Scientist: The target is a DUF4351 domain-containing protein from Massilimicrobiota timonensis: MCQAIRDYGKENLNKGKSIGRNEGIIQTLIKLLKSKLGHLSKDTLATIQSCTQEQLDSLTVHIFDINSEEDIFQFIL

The starting antibody Fv, numbered sequentially along each chain, is: VH: QVQLQQSAAELARPGASVKMSCKASGYTFIIRPIHWIKQRPGQGLEWIGYILPNGGYTEYNQKFRDKTTLTADKSSSTAYMQLSSLTSEDSAVYYCARNANPSSLSGYWGQGTLVTVSA VL: QAVVTQESALTTSPGETVTLTCRSSTGADPTSQAFNWVQEKPDHLFTGLIGGNNKRVPGVPARFSGSLIGDKAALTITGAQTEDEAIYFCALDTDTDFVFGGGTKLTVL

Modelled complex:
């Protein structure tokens, strides 16, 4: 019982750290891309929100090569 | 070519639930959101929400959040919408749609599923 | 919630240029929202025409164009054809909503 509670607490903290880091990156990319492109469609926002860390890294590295919403999809494939 | 094939018309009683399907072909199902839209007779269109089949990420119009559940089955390339606690206000044609490009949210549409709720 | 308003009906003739308009209670600022246009033909045949205010869907004839004119979105059909007789819906895409107008019935006589 006590061991299970401590294991559950540690697992939730690690999930919170990962979620928090990805959410921070996502919100930053959305702000940058809106600044470059203007309004982002719901489908574009959905796609960015669902990116893995590797996909977010790809968008970050190629931010200066993104000149349209279509380019966003190209760099996460 | 892109096709969205929807399930057959549903006849249901108030208080029941219905689940309809939207089978996709001609493209990579998991990377494009599927939107759902309601059309009541003599009225316009209402956006219900979407599902992104990769990961099952969803967003709902607040009006429909407690009414609808969107799911997807990647192995069959099929999106589903369940309507719960049916009332006569739920009688409508329901469409699935996907983007034609990232800026055009409802470029390709299914043929619609008619839901009729009657006592 | 945004209210999106369209003309209820318009009539044109083959070869004429016609412009359908769409107004949102939230304005037309392209940095925070964008308009889409959808065509409904008989028997619930829906086809997307325009997204992002002015981006034509692939395969849509070049006679269809979208623009922002003042505080409204506009769909212009340059050289209308008889097969363009349909209902045209605009839809507003915002961060939180996708809101359809009431639709404009276009008659081509």
């Amino acid at each position: 019982m006590c061991q299970a509670i401590r294991d559950y607490g540690k697992e939730n903290l690690n999930k919170g750290k990962s979620i928090g880091r990805n959410e921070g990156i996502i919100q930053t990319l959305i702000k940058l891309l809106k600044s470059k492109l203007g309004h982002l469609s719901k489908d574009t926002l959905a796609t960015i929100q669902s990116c893995t860390q590797e996909q977010l890294d790809s968008l970050t590295v190629h931010i200066f090569d993104i000149n349209s919403e279509e380019d966003i999809f190209q760099f996460i494939l | 070519q892109v096709q969205l094939q929807q399930s057959a018309a549903e006849l249901a009683r108030p208080g029941a639930s219905v689940k309809m399907s939207c089978k996709a072909s001609g493209y990579t199902f998991i990377i494009r959101p599927i939107h759902w839209i309601k059309q009541r007779p003599g009225q316009g269109l209402e956006w219900i929400g979407y599902i992104l089949p990769n990961g099952g990420y969803t967003e709902y119009n607040q009006k429909f959040r407690d009414k609808t559940t969107l799911t997807a089955d990647k192995s069959s390339s099929t999106a589903y919408m369940q309507l719960s606690s049916l009332t006569s206000e739920d009688s409508a044609v329901y469409y699935c749609a996907r983007n034609a490009n990232p800026s055009s949210l409802s470029g390709y549409w299914g043929q619609g599923t008619l839901v009729t709720v009657s006592a | 919630q945004a209210v999106v308003t369209q003309e209820s009906a318009l009539t044109t003739s083959p070869g004429e240029t016609v412009t359908l308009t769409c107004r949102s209670s939230t304005g037309a600022d392209p940095t925070s929202q964008a308009f889409n246009w959808v065509q409904e033909k008989p028997d619930h045949l829906f086809t997307g025409l325009i997204g992002g205010n002015n981006k034509r869907v692939p395969g849509v004839p070049a006679r269809f164009s979208g623009s922002l004119i003042g505080d409204k979105a506009a769909l212009t059909i340059t050289g209308a054809q008889t097969e363009d007789e349909a209902i045209y819906f605009c839809a507003l895409d915002t961060d939180t909503d996708f809101v359809f107008g009431g639709g404009t019935k276009l008659t081509v006589l």

How does it sit?

Colleague: Structures and outcomes here are computed, not measured, with binding changes reflecting how a structure prediction model rates each variant's interface. I mark binder residues VH or VL; the rest are the target's. VL grips the H39 loop and the following helix at K42, largely through backbone hydrogen bonds, and VL D95 forms a salt bridge with K34. VH H35 and VH N99 hydrogen bond to D43, while CDR-H2 covers A46. In CDR-H3, VH P102 rests against E69, E70 and F73, and VH S103 hydrogen bonds to E69.

Scientist: What does VH I31M/Y57I do?

Colleague: It ranks better and becomes the template. In CDR-H2, VH Y57 lay against A46; the smaller isoleucine sits further along that helix, on Q49 and S50, and VH L52 picks up A46. In CDR-H1, VH M31 grazes T47, where isoleucine had no lasting contact. Broader coverage of the helix may help, though the two substitutions share the credit.

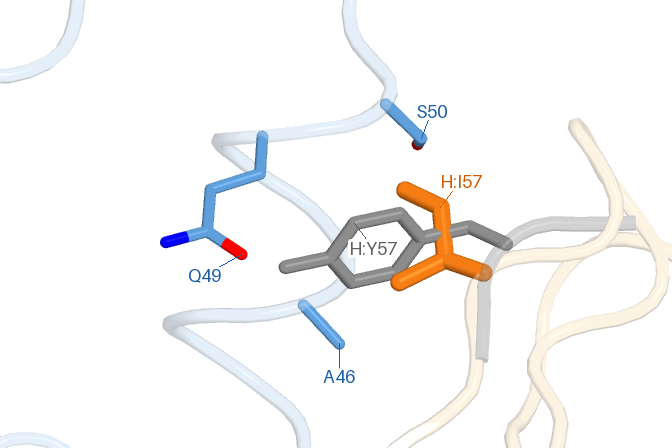
VH Y57I beside target A46, Q49 and S50, with the old side chain gray, the new one orange and target residues blue. These views use one predicted model apiece and draw its polar contacts as dashes; the discussion ignores those that don't recur across predictions.

Scientist: And VH L52F/N99R?

Colleague: Far worse, and the model cannot place it reliably. VH L52 covered A46, and VH N99, in CDR-H3, hydrogen bonded to D43. Arginine might seem a natural partner for aspartate, but both replacements are larger, so crowding is a plausible guess.

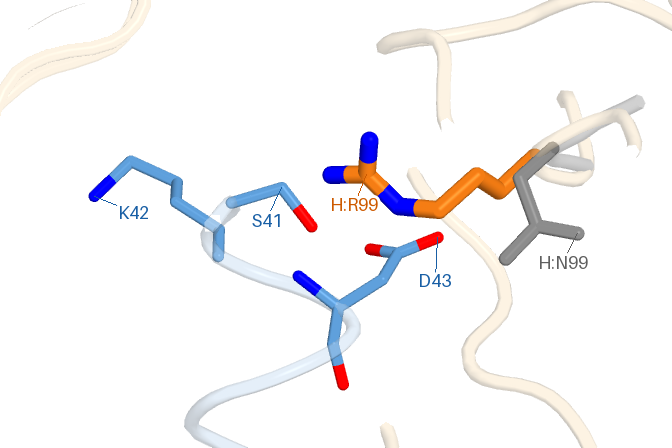
VH N99R laid onto the earlier design's pose, near target S41, K42 and D43.

Scientist: How about VH N54K/S103A?

Colleague: The ranking holds about level, so the template stays. In CDR-H2, VH N54 only brushed S50, whereas the longer lysine lies against it and hydrogen bonds to Q55. VH A103 lacks the hydroxyl that bonded to E69. A gain and a loss may cancel, or both may be small.

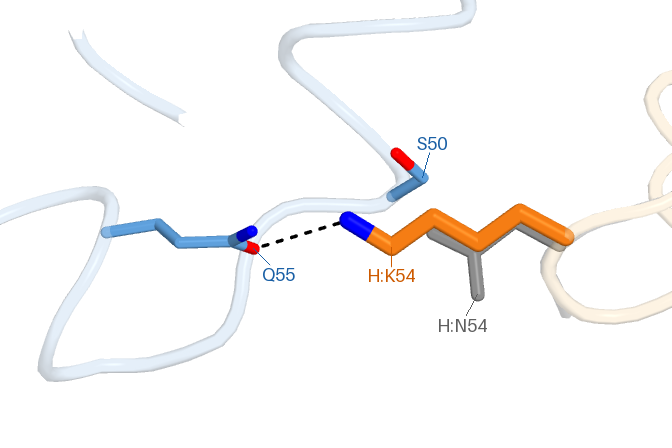
VH N54K with target S50 and Q55.

Scientist: What happens with VH I57Y and VL Q33H?

Colleague: That ranks worse. The restored tyrosine touches A46 and Q49 but leaves S50. In CDR-L1, VL H33 skims H39 much as glutamine did, yet VL P30 and VL S32 lose their backbone hydrogen bonds to H39. This fits a preference for VH I57, though the loosened VL grip could equally be responsible.

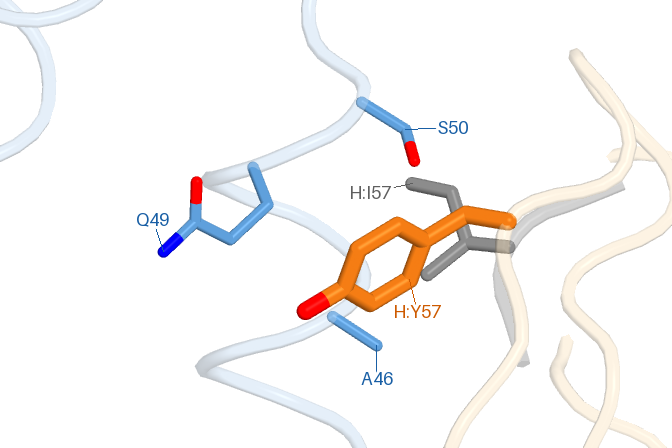
VH I57Y with target A46, Q49 and S50.

Scientist: Next, VH L105G with VL D97W?

Colleague: There is no real change in rank, and neither is kept. Glycine gives up the CDR-H3 leucine's contacts with K42 and D43, while VH Y50 and VH E59 settle against K42, perhaps compensating. In CDR-L3, tryptophan is as marginal to K42 as aspartate was. VH S103 also loses its bond to E69, suggesting that bond is expendable.

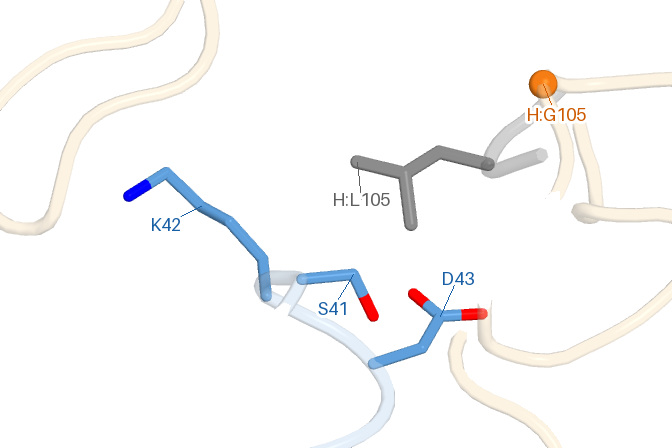
VH L105G near target S41, K42 and D43.

Scientist: What about VH Y50R with VL S32D?

Colleague: This pair ranks far worse. The CDR-H2 tyrosine lay on A46, but arginine hardly reaches it or D43, and VH I57 comes off Q49 and S50. VL D32 retains the backbone bond to H39, while VL T94 loses its bond to K42. An aromatic ring probably suits alanine's methyl group better than a charged side chain does.

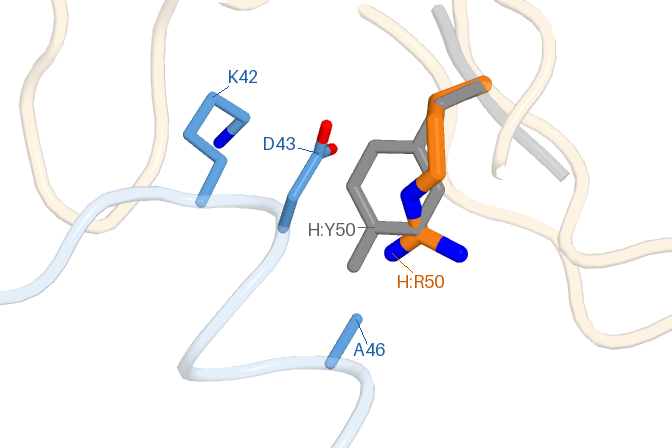
VH Y50R with target K42, D43 and A46.

Scientist: And VH N54G/S103R?

Colleague: It ranks far worse, with no dependable binding arrangement. VH N54 had little contact to lose, while VH S103 bonded to E69. Since the variant with alanine there held level, arginine's bulk is a likelier problem than the missing hydroxyl, although glycine could also loosen CDR-H2.

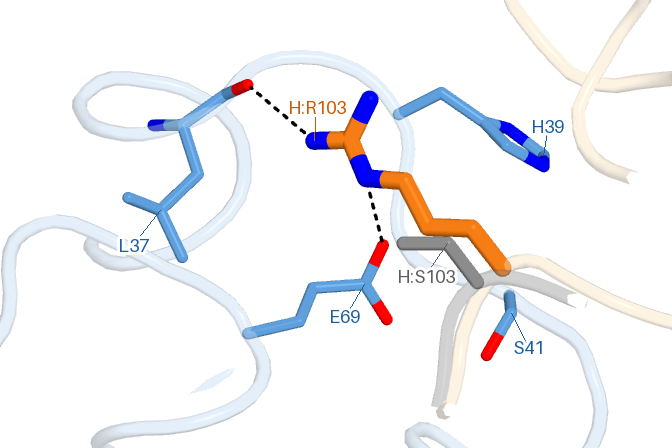
VH S103R near target L37, H39, S41 and E69.

Scientist: How does VH N101S with VL T31S fare?

Colleague: About the same, leaving the template as it is. VH 101, in CDR-H3, only brushes E70 before and after, and VL 31, in CDR-L1, does likewise with G38 and H39. Small polar exchanges at the rim seem to matter little.

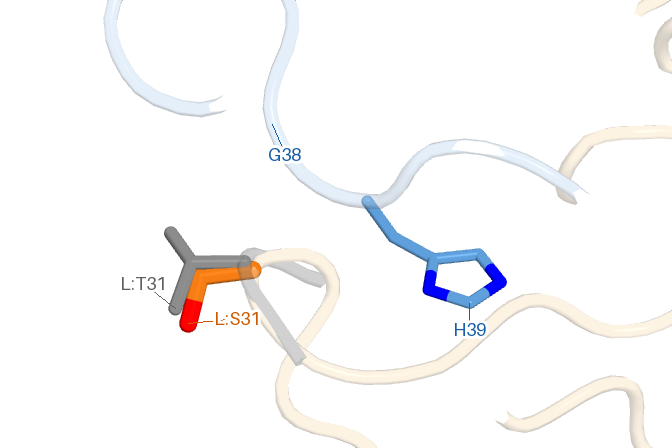
VL T31S beside target G38 and H39.

Scientist: What comes of VH N54K/N99G?

Colleague: It ranks better, and both substitutions enter the template. VH K54 again lies on S50 and bonds to Q55. VH G99 surrenders asparagine's hydrogen bond to D43 and hardly touches it. The lysine may be showing its value now that VH S103 is intact, or glycine may relieve crowding; this round cannot separate them.

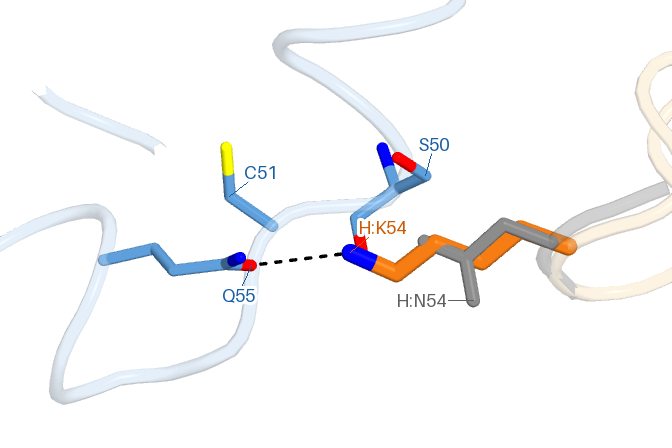
VH N54K with target S50, C51 and Q55.

Scientist: And VH H35N/K54T?

Colleague: The ranking is far worse. In CDR-H1, VH N35 still bonds to D43, but the short VH T54 loses both S50 and Q55. VH L52 leaves A46, and VH P102 leaves E70 and F73. VH R32 gains a salt bridge with E70 and contact with F73, which suggests a shifted fit whose new contacts fail to repay the losses.

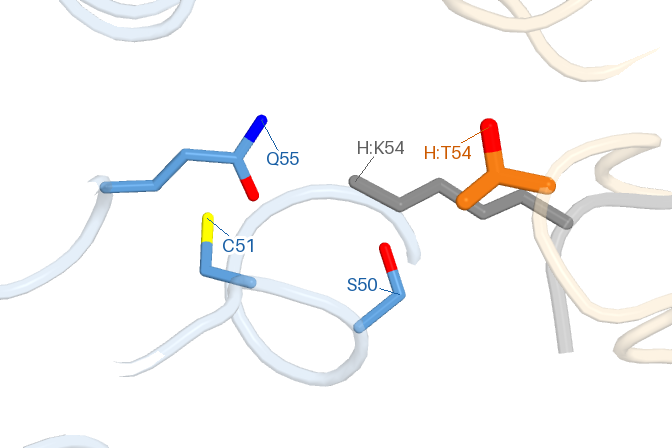
VH K54T with target S50, C51 and Q55.

Scientist: What does VH P33A/T58I give?

Colleague: A better rank, making it the new template. In CDR-H1, alanine only grazes D43, where proline pressed against it. VH 58, in CDR-H2, has no lasting target contact either way. Elsewhere, VH R32 gains F73, VH Y50 gains K42 and VH K54 bonds to S50, while VL D93 loses a bond to H39 and VL F98 eases off K42. The benefit looks indirect, perhaps from the loops reseating.

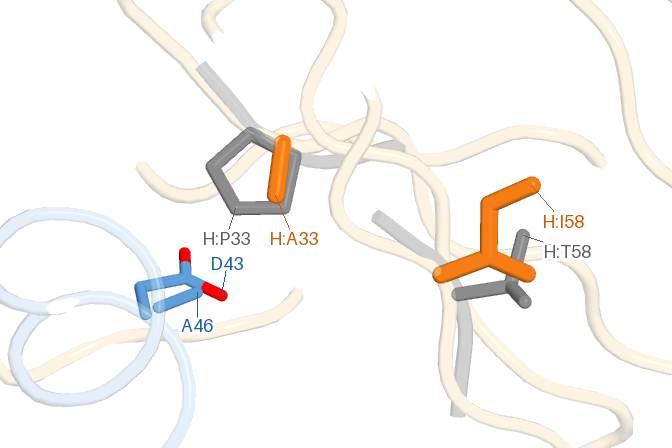
VH P33A/T58I with target D43 and A46.

Scientist: How about VH M31R/L52H?

Colleague: This ranks worse. VH M31 lightly touched T47, F73, I76 and L77; arginine retains only T47 and L77. VH H52 covers A46 and adds S50, but VH K54's hydrogen bonding to S50 is rearranged and reduced. More polar side chains may suit these largely nonpolar spots poorly.

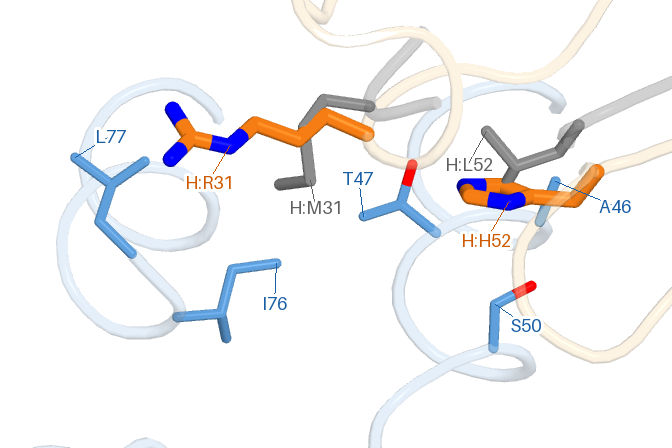
VH M31R/L52H with target A46, T47, S50, I76 and L77.

Scientist: And VH M31Y/G55T?

Colleague: Far worse than the template. The tyrosine keeps none of methionine's light contacts. In CDR-H2, VH T55 meets S50, which glycine did not, but VH K54 loses a bond there and VH Y50 leaves K42. A branched residue may distort a turn that glycine accommodates, or the rigid ring may fit less well than flexible methionine.

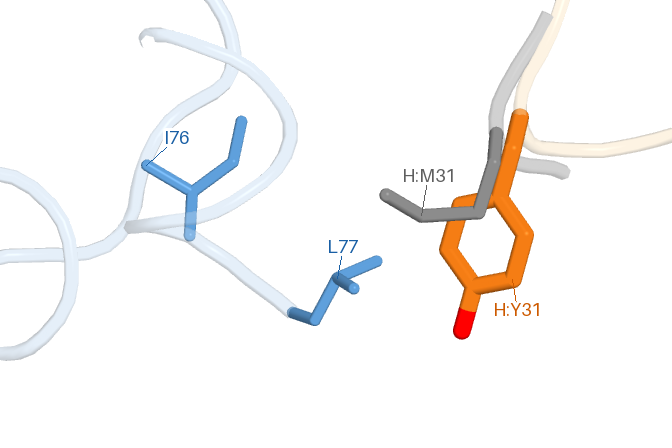
VH M31Y near target I76 and L77.

Scientist: What about VH R32K/Y50R?

Colleague: The pair ranks worse. Lysine loses the contact that arginine, with its flat end group, made with the F73 ring. VH R50 holds A46 but drops K42, and a new salt bridge from VH E59 to K42 does not rescue the design. Both rounds with VH R50 fall behind, pointing toward tyrosine there, though neither tests it alone.

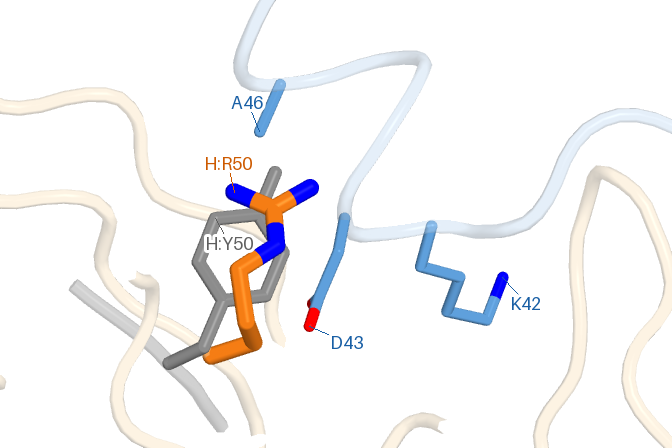
VH Y50R with target K42, D43 and A46.

Scientist: How does VL A34P/F98Y do?

Colleague: It ranks far worse. Both new residues actually make closer contact: the CDR-L1 proline with H39 and the CDR-L3 tyrosine with K42, which their predecessors only skimmed. However, VH L105 loses K42 and D43, and VH S103 loses its E69 bond. Similar losses were tolerated with VH L105G and VL D97W, so the contacts alone don't explain the drop.

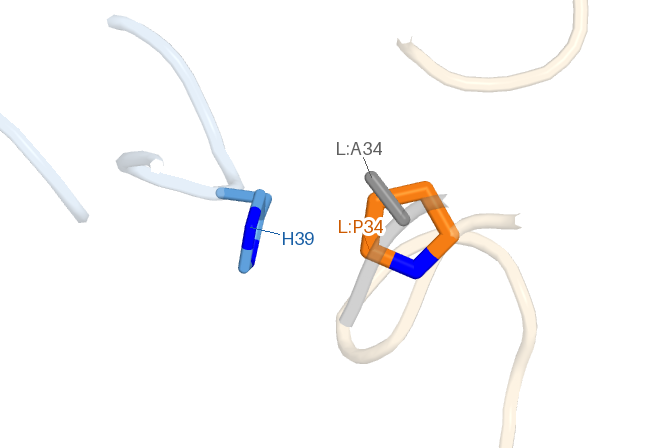
VL A34P beside target H39.

Scientist: And VL P30I/Q33R?

Colleague: Worse. VL P30 made a backbone-to-backbone hydrogen bond with H39, which isoleucine merely grazes. VL R33 gains a backbone bond to H39 where glutamine barely reached. Proline's rigidity may hold CDR-L1 in a useful shape that the new bond cannot replace.

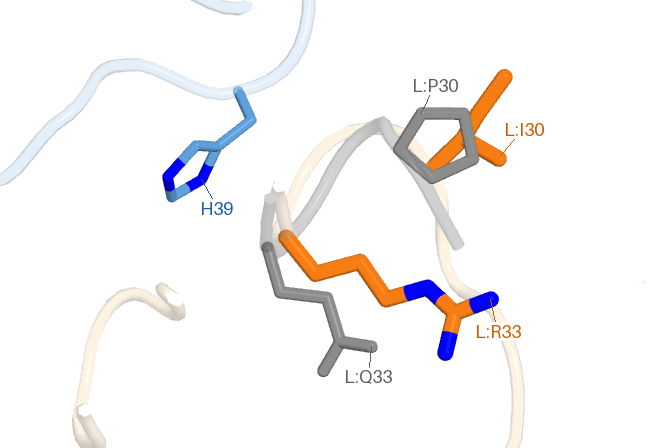
VL P30I/Q33R beside target H39.

Scientist: What happens with VH K54Q/G99R?

Colleague: It ranks far worse, and no trustworthy pose emerges. The template has VH K54 bonded to S50 and Q55, and VH G99 leaving space beside D43. Both variants carrying VH R99 defy reliable placement, so I suspect the arginine is too large, though losing the lysine may contribute.

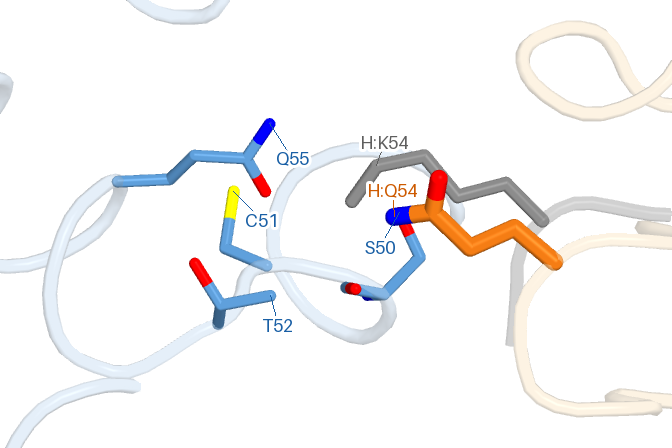
VH K54Q laid onto the earlier design's pose, near target S50, C51, T52 and Q55.

Scientist: Which design is best overall?

Colleague: The one with VH I31M/P33A/N54K/Y57I/T58I/N99G and an unchanged VL. It ranks far better than the start, and its predicted interface is confident: VH: QVQLQQSAAELARPGASVKMSCKASGYTFIMRAIHWIKQRPGQGLEWIGYILPKGGIIEYNQKFRDKTTLTADKSSSTAYMQLSSLTSEDSAVYYCARGANPSSLSGYWGQGTLVTVSA VL: QAVVTQESALTTSPGETVTLTCRSSTGADPTSQAFNWVQEKPDHLFTGLIGGNNKRVPGVPARFSGSLIGDKAALTITGAQTEDEAIYFCALDTDTDFVFGGGTKLTVL

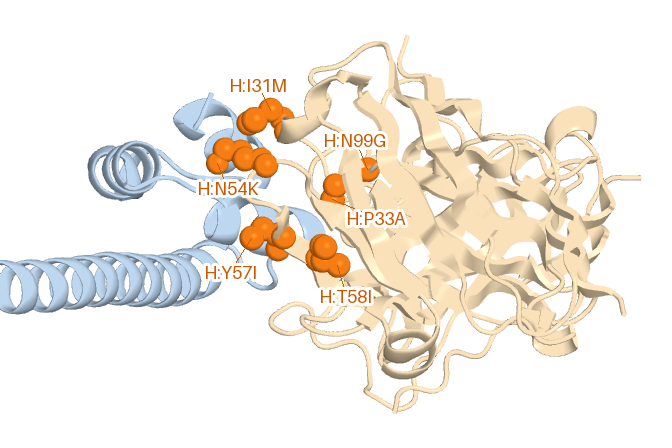
The whole final complex, with the target pale blue, the binder pale orange and side chains that differ from the start as orange spheres.

Scientist: So what does this target want from a binder?

Colleague: The predictions favor preserving the backbone bonds from CDR-L1 and CDR-L3 to H39 and K42, with acidic VL D95 facing K34 and VH H35 bonding to D43. They favor aromatic VH W47 and VH Y50 at K42, and aliphatic VH L52 and VH I57 along A46, Q49 and S50. VH 54 appears to suit a long hydrogen bond donor, lysine, reaching S50 and Q55. VH P102 and VH R32 cover F73, with flexible, nonpolar VH M31 nearby, and small residues at VH 33 and VH 99 are welcome beside D43.

They disfavor arginine at VH 50, VH 99 or VH 103, even with acidic target residues nearby, along with replacing VH G55 or changing the prolines in CDR-L1, whether by adding or removing one. Because substitutions come in pairs, each preference remains an inference.